# Mutational analysis of a nanobody designed against HPr

The target is the phosphocarrier protein HPr from Bacillota.

Target sequence: MIEKKFVLETEEGLHARPASMLAKATMKYKCNIKLYKGSDKTNVYQPKSILSLMSVGAGKGELLTFVTDGDDEGEAMASIAGLFTSNFKG

Starting nanobody, numbered sequentially along the chain: EVQLVESGGGLVQPGGSLRLSCTTSTSGFIIFEVGWYRQAPGKQRELVASIYSDGDIDYADSMKGRFTISRDNARNTVFLEMNNLTTEDTAVYYCNADAESLDSLMQSYWGQGTQVTVSS

All structures and effects on binding are computed rather than measured, and may be mistaken.

## Step 1: F32Y + Y52L

With F32Y + Y52L in the nanobody, predicted affinity falls sharply. In the starting design, F32 in CDR1 rests against target I50, L51 and M54, and Y52 in CDR2 against target R17 and S20. The variant cannot be placed reliably. Either a hydroxyl on the nonpolar patch or the loss of the ring at 52 could be responsible. The starting design remains the parent sequence.

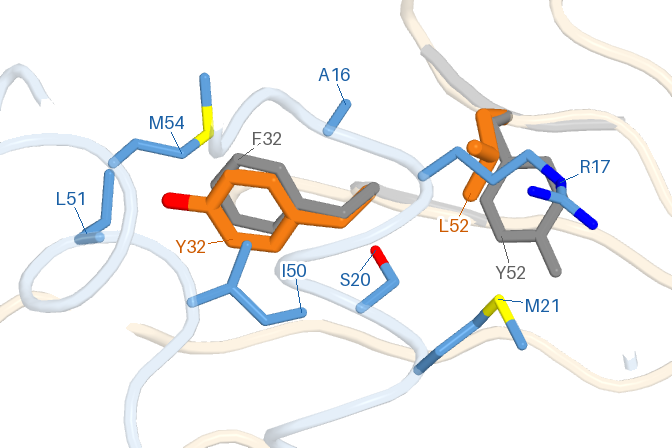
F32Y + Y52L overlaid on the parent pose near target R17, S20, I50, L51 and M54, with old side chains gray, new ones orange and target residues blue. Each close-up shows one of several predicted models, with close polar atoms joined by dashes; only those that persist from model to model count as bonds in the text.

## Step 2: E100L + L105D

The CDR3 pair E100L + L105D gives a large predicted loss and is dropped. Binder E100 hydrogen-bonds to target S49 and the backbone of I50 and L51, while binder L105 lies against target M27, K48 and S49. No dependable complex emerges for the variant. Leucine cannot make glutamate's hydrogen bonds, a plausible cause, although the new charge at 105 may contribute.

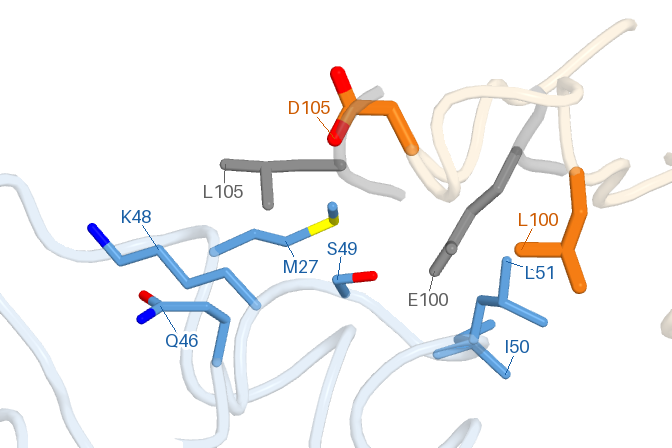
E100L + L105D with target M27, K48, S49, I50 and L51.

## Step 3: Y52F + L105N

Y52F + L105N lowers predicted affinity, so the parent sequence stands. Binder F52 still meets target R17 and S20, but the polar N105 keeps only target K48, losing M27 and S49. Binder D54 also loses its hydrogen bond to the target A16 backbone. Reduced packing or the missing bond may explain the result.

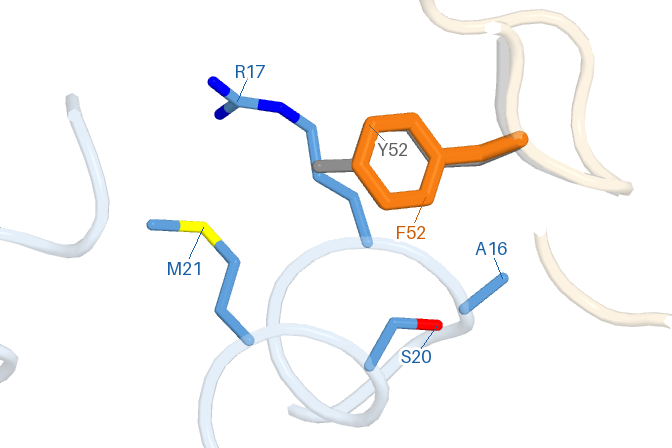
Y52F beside target A16, R17, S20 and M21.

## Step 4: E33M + S108D

Predicted affinity rises with E33M + S108D. Binder position 33 trades a salt bridge with target K24 for a glancing contact, while position 108 in CDR3, previously without a stable partner, now lies against target M27. Moving the negative charge may suit this surface, but neither mutation is tested alone. Both enter the parent sequence.

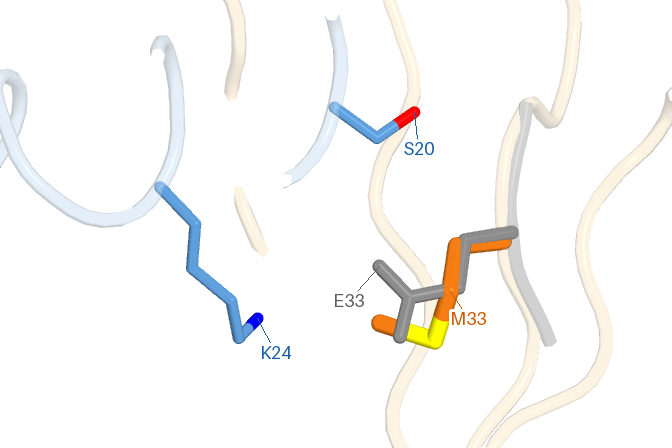
E33M beside target S20 and K24.

## Step 5: I57L + D98G + S101T

I57L + D98G + S101T brings a predicted gain, and all three are carried forward. Binder L57 newly grazes target R17, and T101 brushes target L51 as serine did. G98 gives up a salt bridge to target K24. Elsewhere, binder M33 gains packing against target S20, and D54 loses its bond to the target A16 backbone. These contacts do not readily explain the gain.

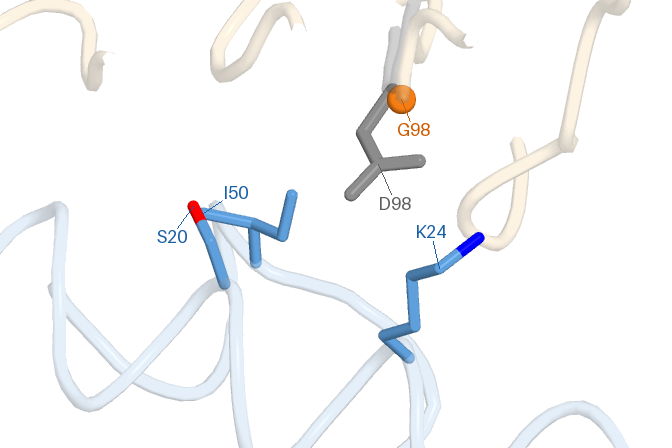
D98G with target S20, K24 and I50.

## Step 6: Y52R + N96Q + L105G

A large predicted loss follows Y52R + N96Q + L105G, which is discarded. In the parent sequence, Y52 contacts target R17 and S20, N96 hydrogen-bonds to target K24, and L105 meets target K48. The variant's placement is uncertain. Arginine might repel target R17, the longer glutamine might misalign the hydrogen bond, and glycine leaves no side chain for packing.

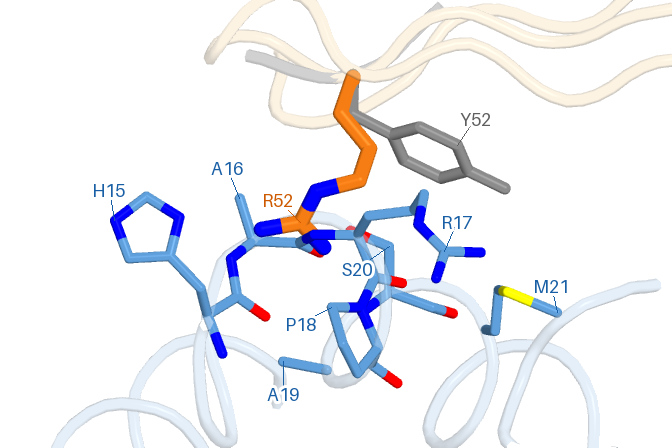
Y52R overlaid on the parent pose near target R17, S20 and M21.

## Step 7: F32V + D58G

Predicted affinity falls steeply with F32V + D58G, and neither is kept. Binder F32 covers target I50, L51 and M54, whereas D58 only skims target R17, M21 and G90. Valine may be too short to cover the nonpolar patch, but there is no reliable pose, and added flexibility at 58 could also matter.

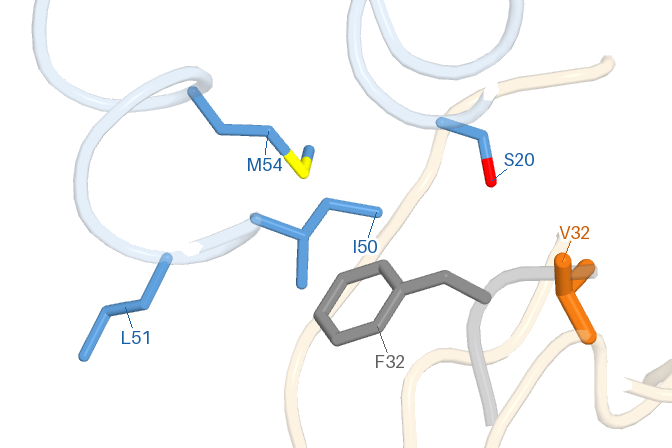
F32V with target I50, L51 and M54.

## Step 8: Y52F + D56E + D108S

Y52F + D56E + D108S produces a large predicted loss, leaving the parent sequence unchanged. Before mutation, binder Y52 and D56 both lie against target R17, with D56 forming a salt bridge to it despite the nearby target E12. Binder D108 by now pairs with target K24 as well as touching M27. The variant has no trustworthy pose, and removal of the charge at 108 is one possible cause.

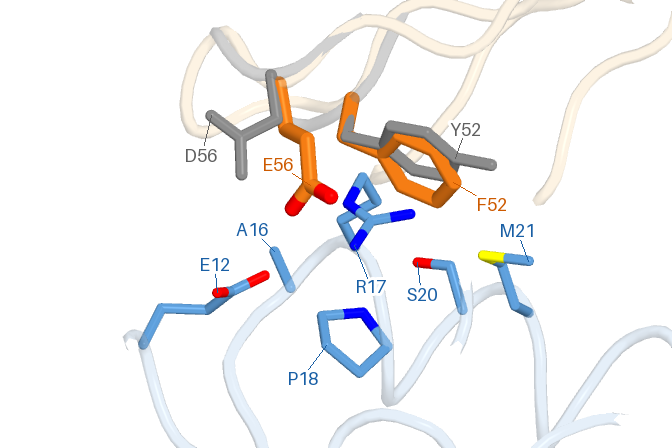
Y52F + D56E overlaid on the parent pose near target E12, R17 and S20.

## Step 9: Y52F + T101V

With Y52F + T101V, predicted affinity falls markedly, and the pair is set aside. Binder Y52 rests on target R17 and S20, while T101 only grazes target L51. Each mutation removes a hydroxyl, and the complex is no longer modelled with confidence. Since F52 retains its packing in step 3, the contacts leave so large a loss unexplained.

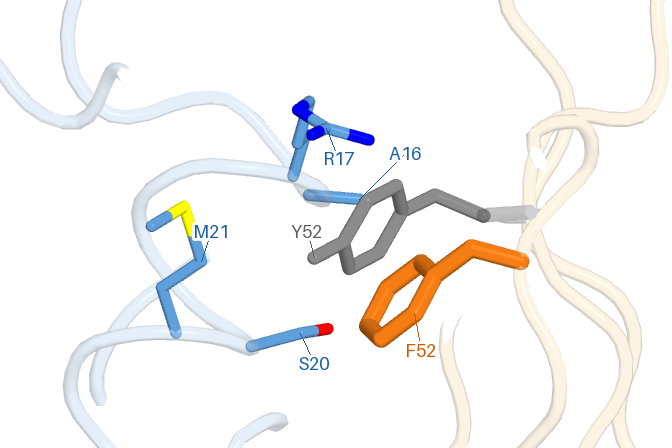
Y52F near target R17, S20 and M21.

## Step 10: F32L + D56E + D108E

F32L + D56E + D108E incurs a large predicted loss and is not retained. The parent sequence sets F32 on the target's nonpolar patch and pairs D56 and D108 with target R17 and K24, respectively. Although the mutations preserve charge and nonpolar character, no clear binding mode results. Side-chain shape or length therefore seems to matter at one or more sites.

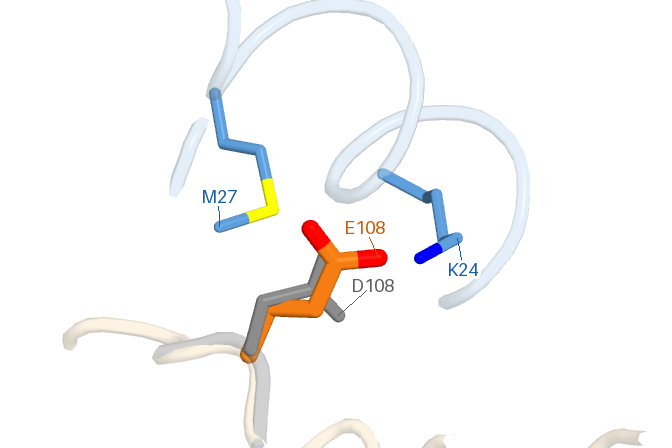
D108E overlaid on the parent pose beside target K24 and M27.

## Step 11: D54N + L102F

Predicted affinity falls with D54N + L102F, so both are dropped. Binder N54 stays against target A16 but lacks aspartate's hydrogen bond and packing with target H15. Position 102 only brushes target L51 with either side chain. The lost H15 contacts offer an explanation, though D54N is not isolated.

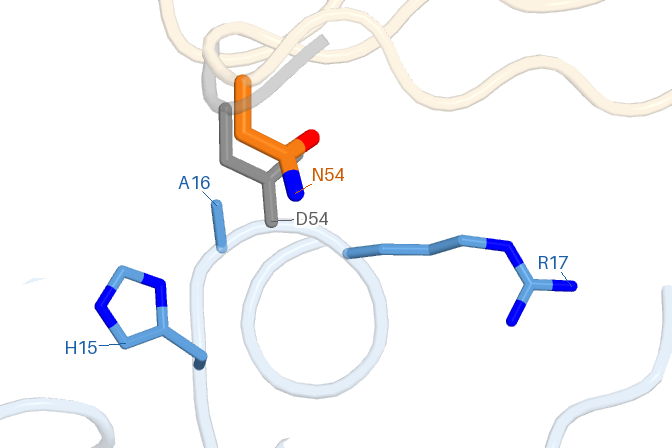
D54N beside target H15, A16 and R17.

## Step 12: M33E + Y52F + D108S

M33E + Y52F + D108S leads to a large predicted loss and is discarded. Binder M33 lies against target S20 and K24, Y52 against R17 and S20, and D108 against K24 and M27. The variant, which reverses step 4, cannot be positioned reliably. Restoring an acid at 33 apparently fails to compensate for what these mutations remove.

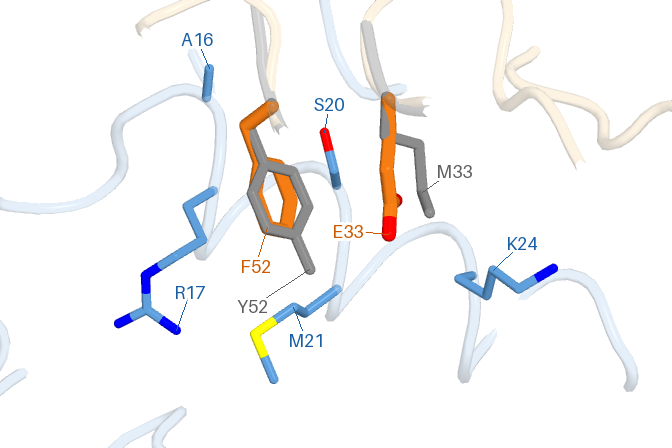
M33E + Y52F overlaid on the parent pose near target R17, S20 and K24.

## Step 13: M33Q + D56E + D108S

For M33Q + D56E + D108S, predicted affinity falls far below that of the parent sequence, which is retained. The mutations put a polar group where binder M33 meets target S20 and K24, lengthen the acid paired with target R17, and remove the acid paired with K24. The new contacts are uncertain. Every D108S variant so far fares poorly, consistent with a useful salt bridge, but each carries other mutations.

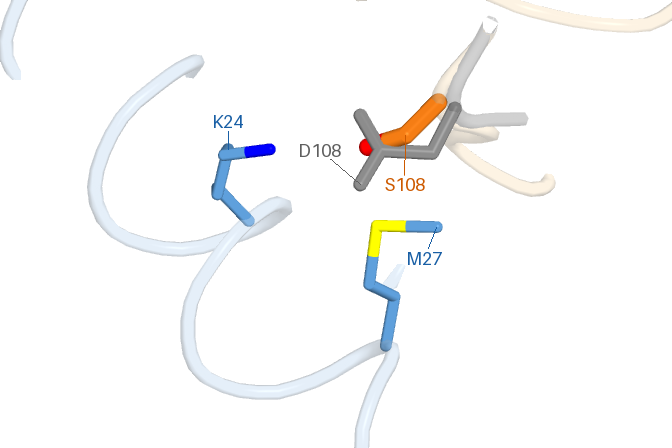
D108S overlaid on the parent pose beside target K24 and M27.

## Step 14: F32H + Y52H + D54Y

The outcome of F32H + Y52H + D54Y is a large predicted loss, and none is kept. Smaller, more polar rings replace those facing the target's nonpolar patch and R17, while a bulky tyrosine replaces the aspartate bonded to target H15. No convincing pose is found. Poorer packing and crowding are both plausible causes.

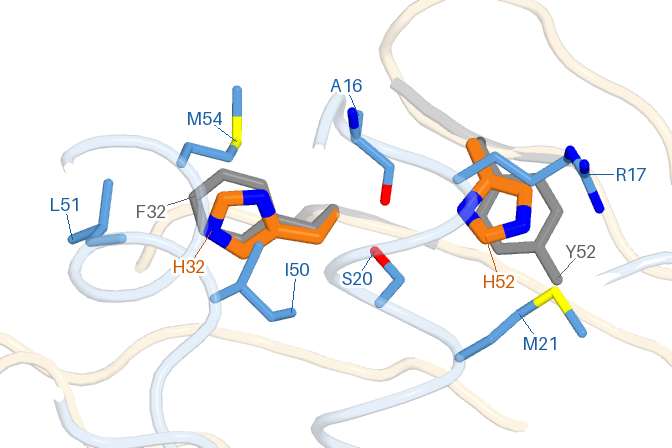
F32H + Y52H overlaid on the parent pose near target R17, S20, I50, L51 and M54.

## Step 15: S53I + D56M

With S53I + D56M, predicted affinity rises, and both join the parent sequence. Binder I53 makes only the slight contact with target A16 that serine made. M56 gives up the salt bridge to target R17 but lies against both R17 and E12. Relief of repulsion between binder D56 and target E12 may outweigh the lost ion pair, though I53 could contribute.

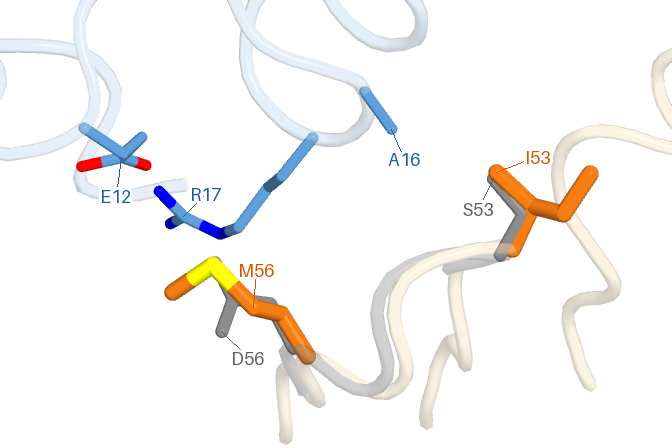
S53I + D56M with target E12, A16 and R17.

## Step 16: M33Y + E100V

M33Y + E100V causes a large predicted loss and is not adopted. Binder M33 contacts target S20 and K24, and E100 hydrogen-bonds to target S49 and the I50 and L51 backbone. The variant's binding mode is unresolved. Like leucine in step 2, valine cannot supply those bonds, and tyrosine may also be too bulky at 33.

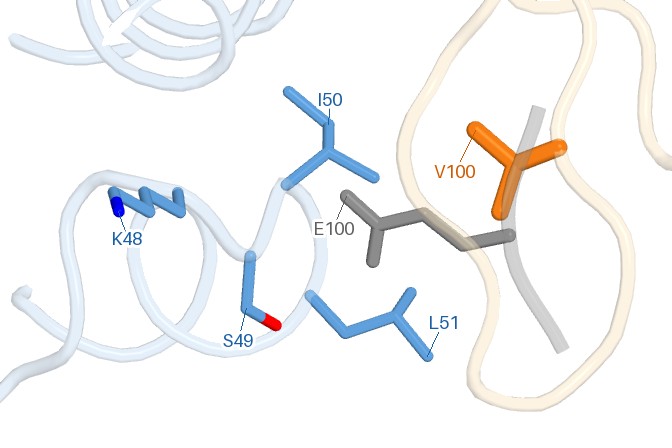
E100V beside target K48, S49, I50 and L51.

## Final design and predicted preferences

The best design carries E33M + S53I + D56M + I57L + D98G + S101T + S108D. It shows a large predicted gain over the start, with a confidently modelled interface.

Final sequence: EVQLVESGGGLVQPGGSLRLSCTTSTSGFIIFMVGWYRQAPGKQRELVASIYIDGMLDYADSMKGRFTISRDNARNTVFLEMNNLTTEDTAVYYCNAGAETLDSLMQDYWGQGTQVTVSS

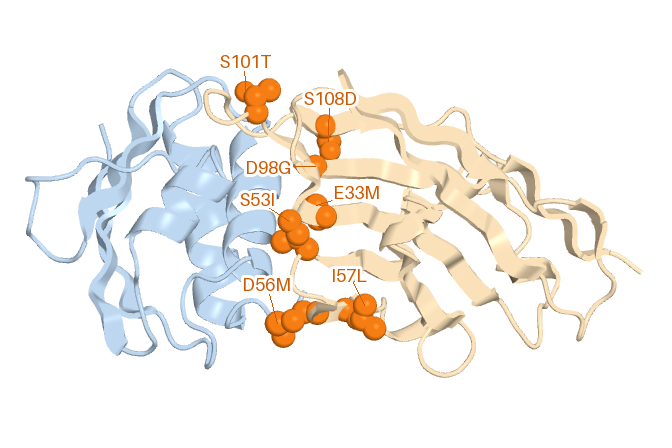
The final complex, with HPr pale blue, the nanobody pale orange and side chains that differ from the start as orange spheres.

Because mutations are always combined, preferences at single positions are inferences. The predictions favor phenylalanine at binder position 32 against target I50 and L51, and tyrosine at 52 against target R17, S20 and M21. They also favor glutamate at 100, bonding to target S49 and the adjoining backbone. Binder M106, never varied, contacts target A23, K24, M27 and I50 and forms a backbone hydrogen bond with target K48, which binder L105 also touches.

Around target K24, the favored arrangement is packing from binder M33, a hydrogen bond from N96 and a salt bridge from D108. Target R17 pairs with binder D58, while neutral M56 appears to suit the neighboring target E12, and binder D54 rests on target A16. The predictions disfavor combinations that shrink or alter the rings at binder 32 and 52, make 100 nonpolar, replace L105 with a polar residue or glycine, or remove or lengthen the acid at 108.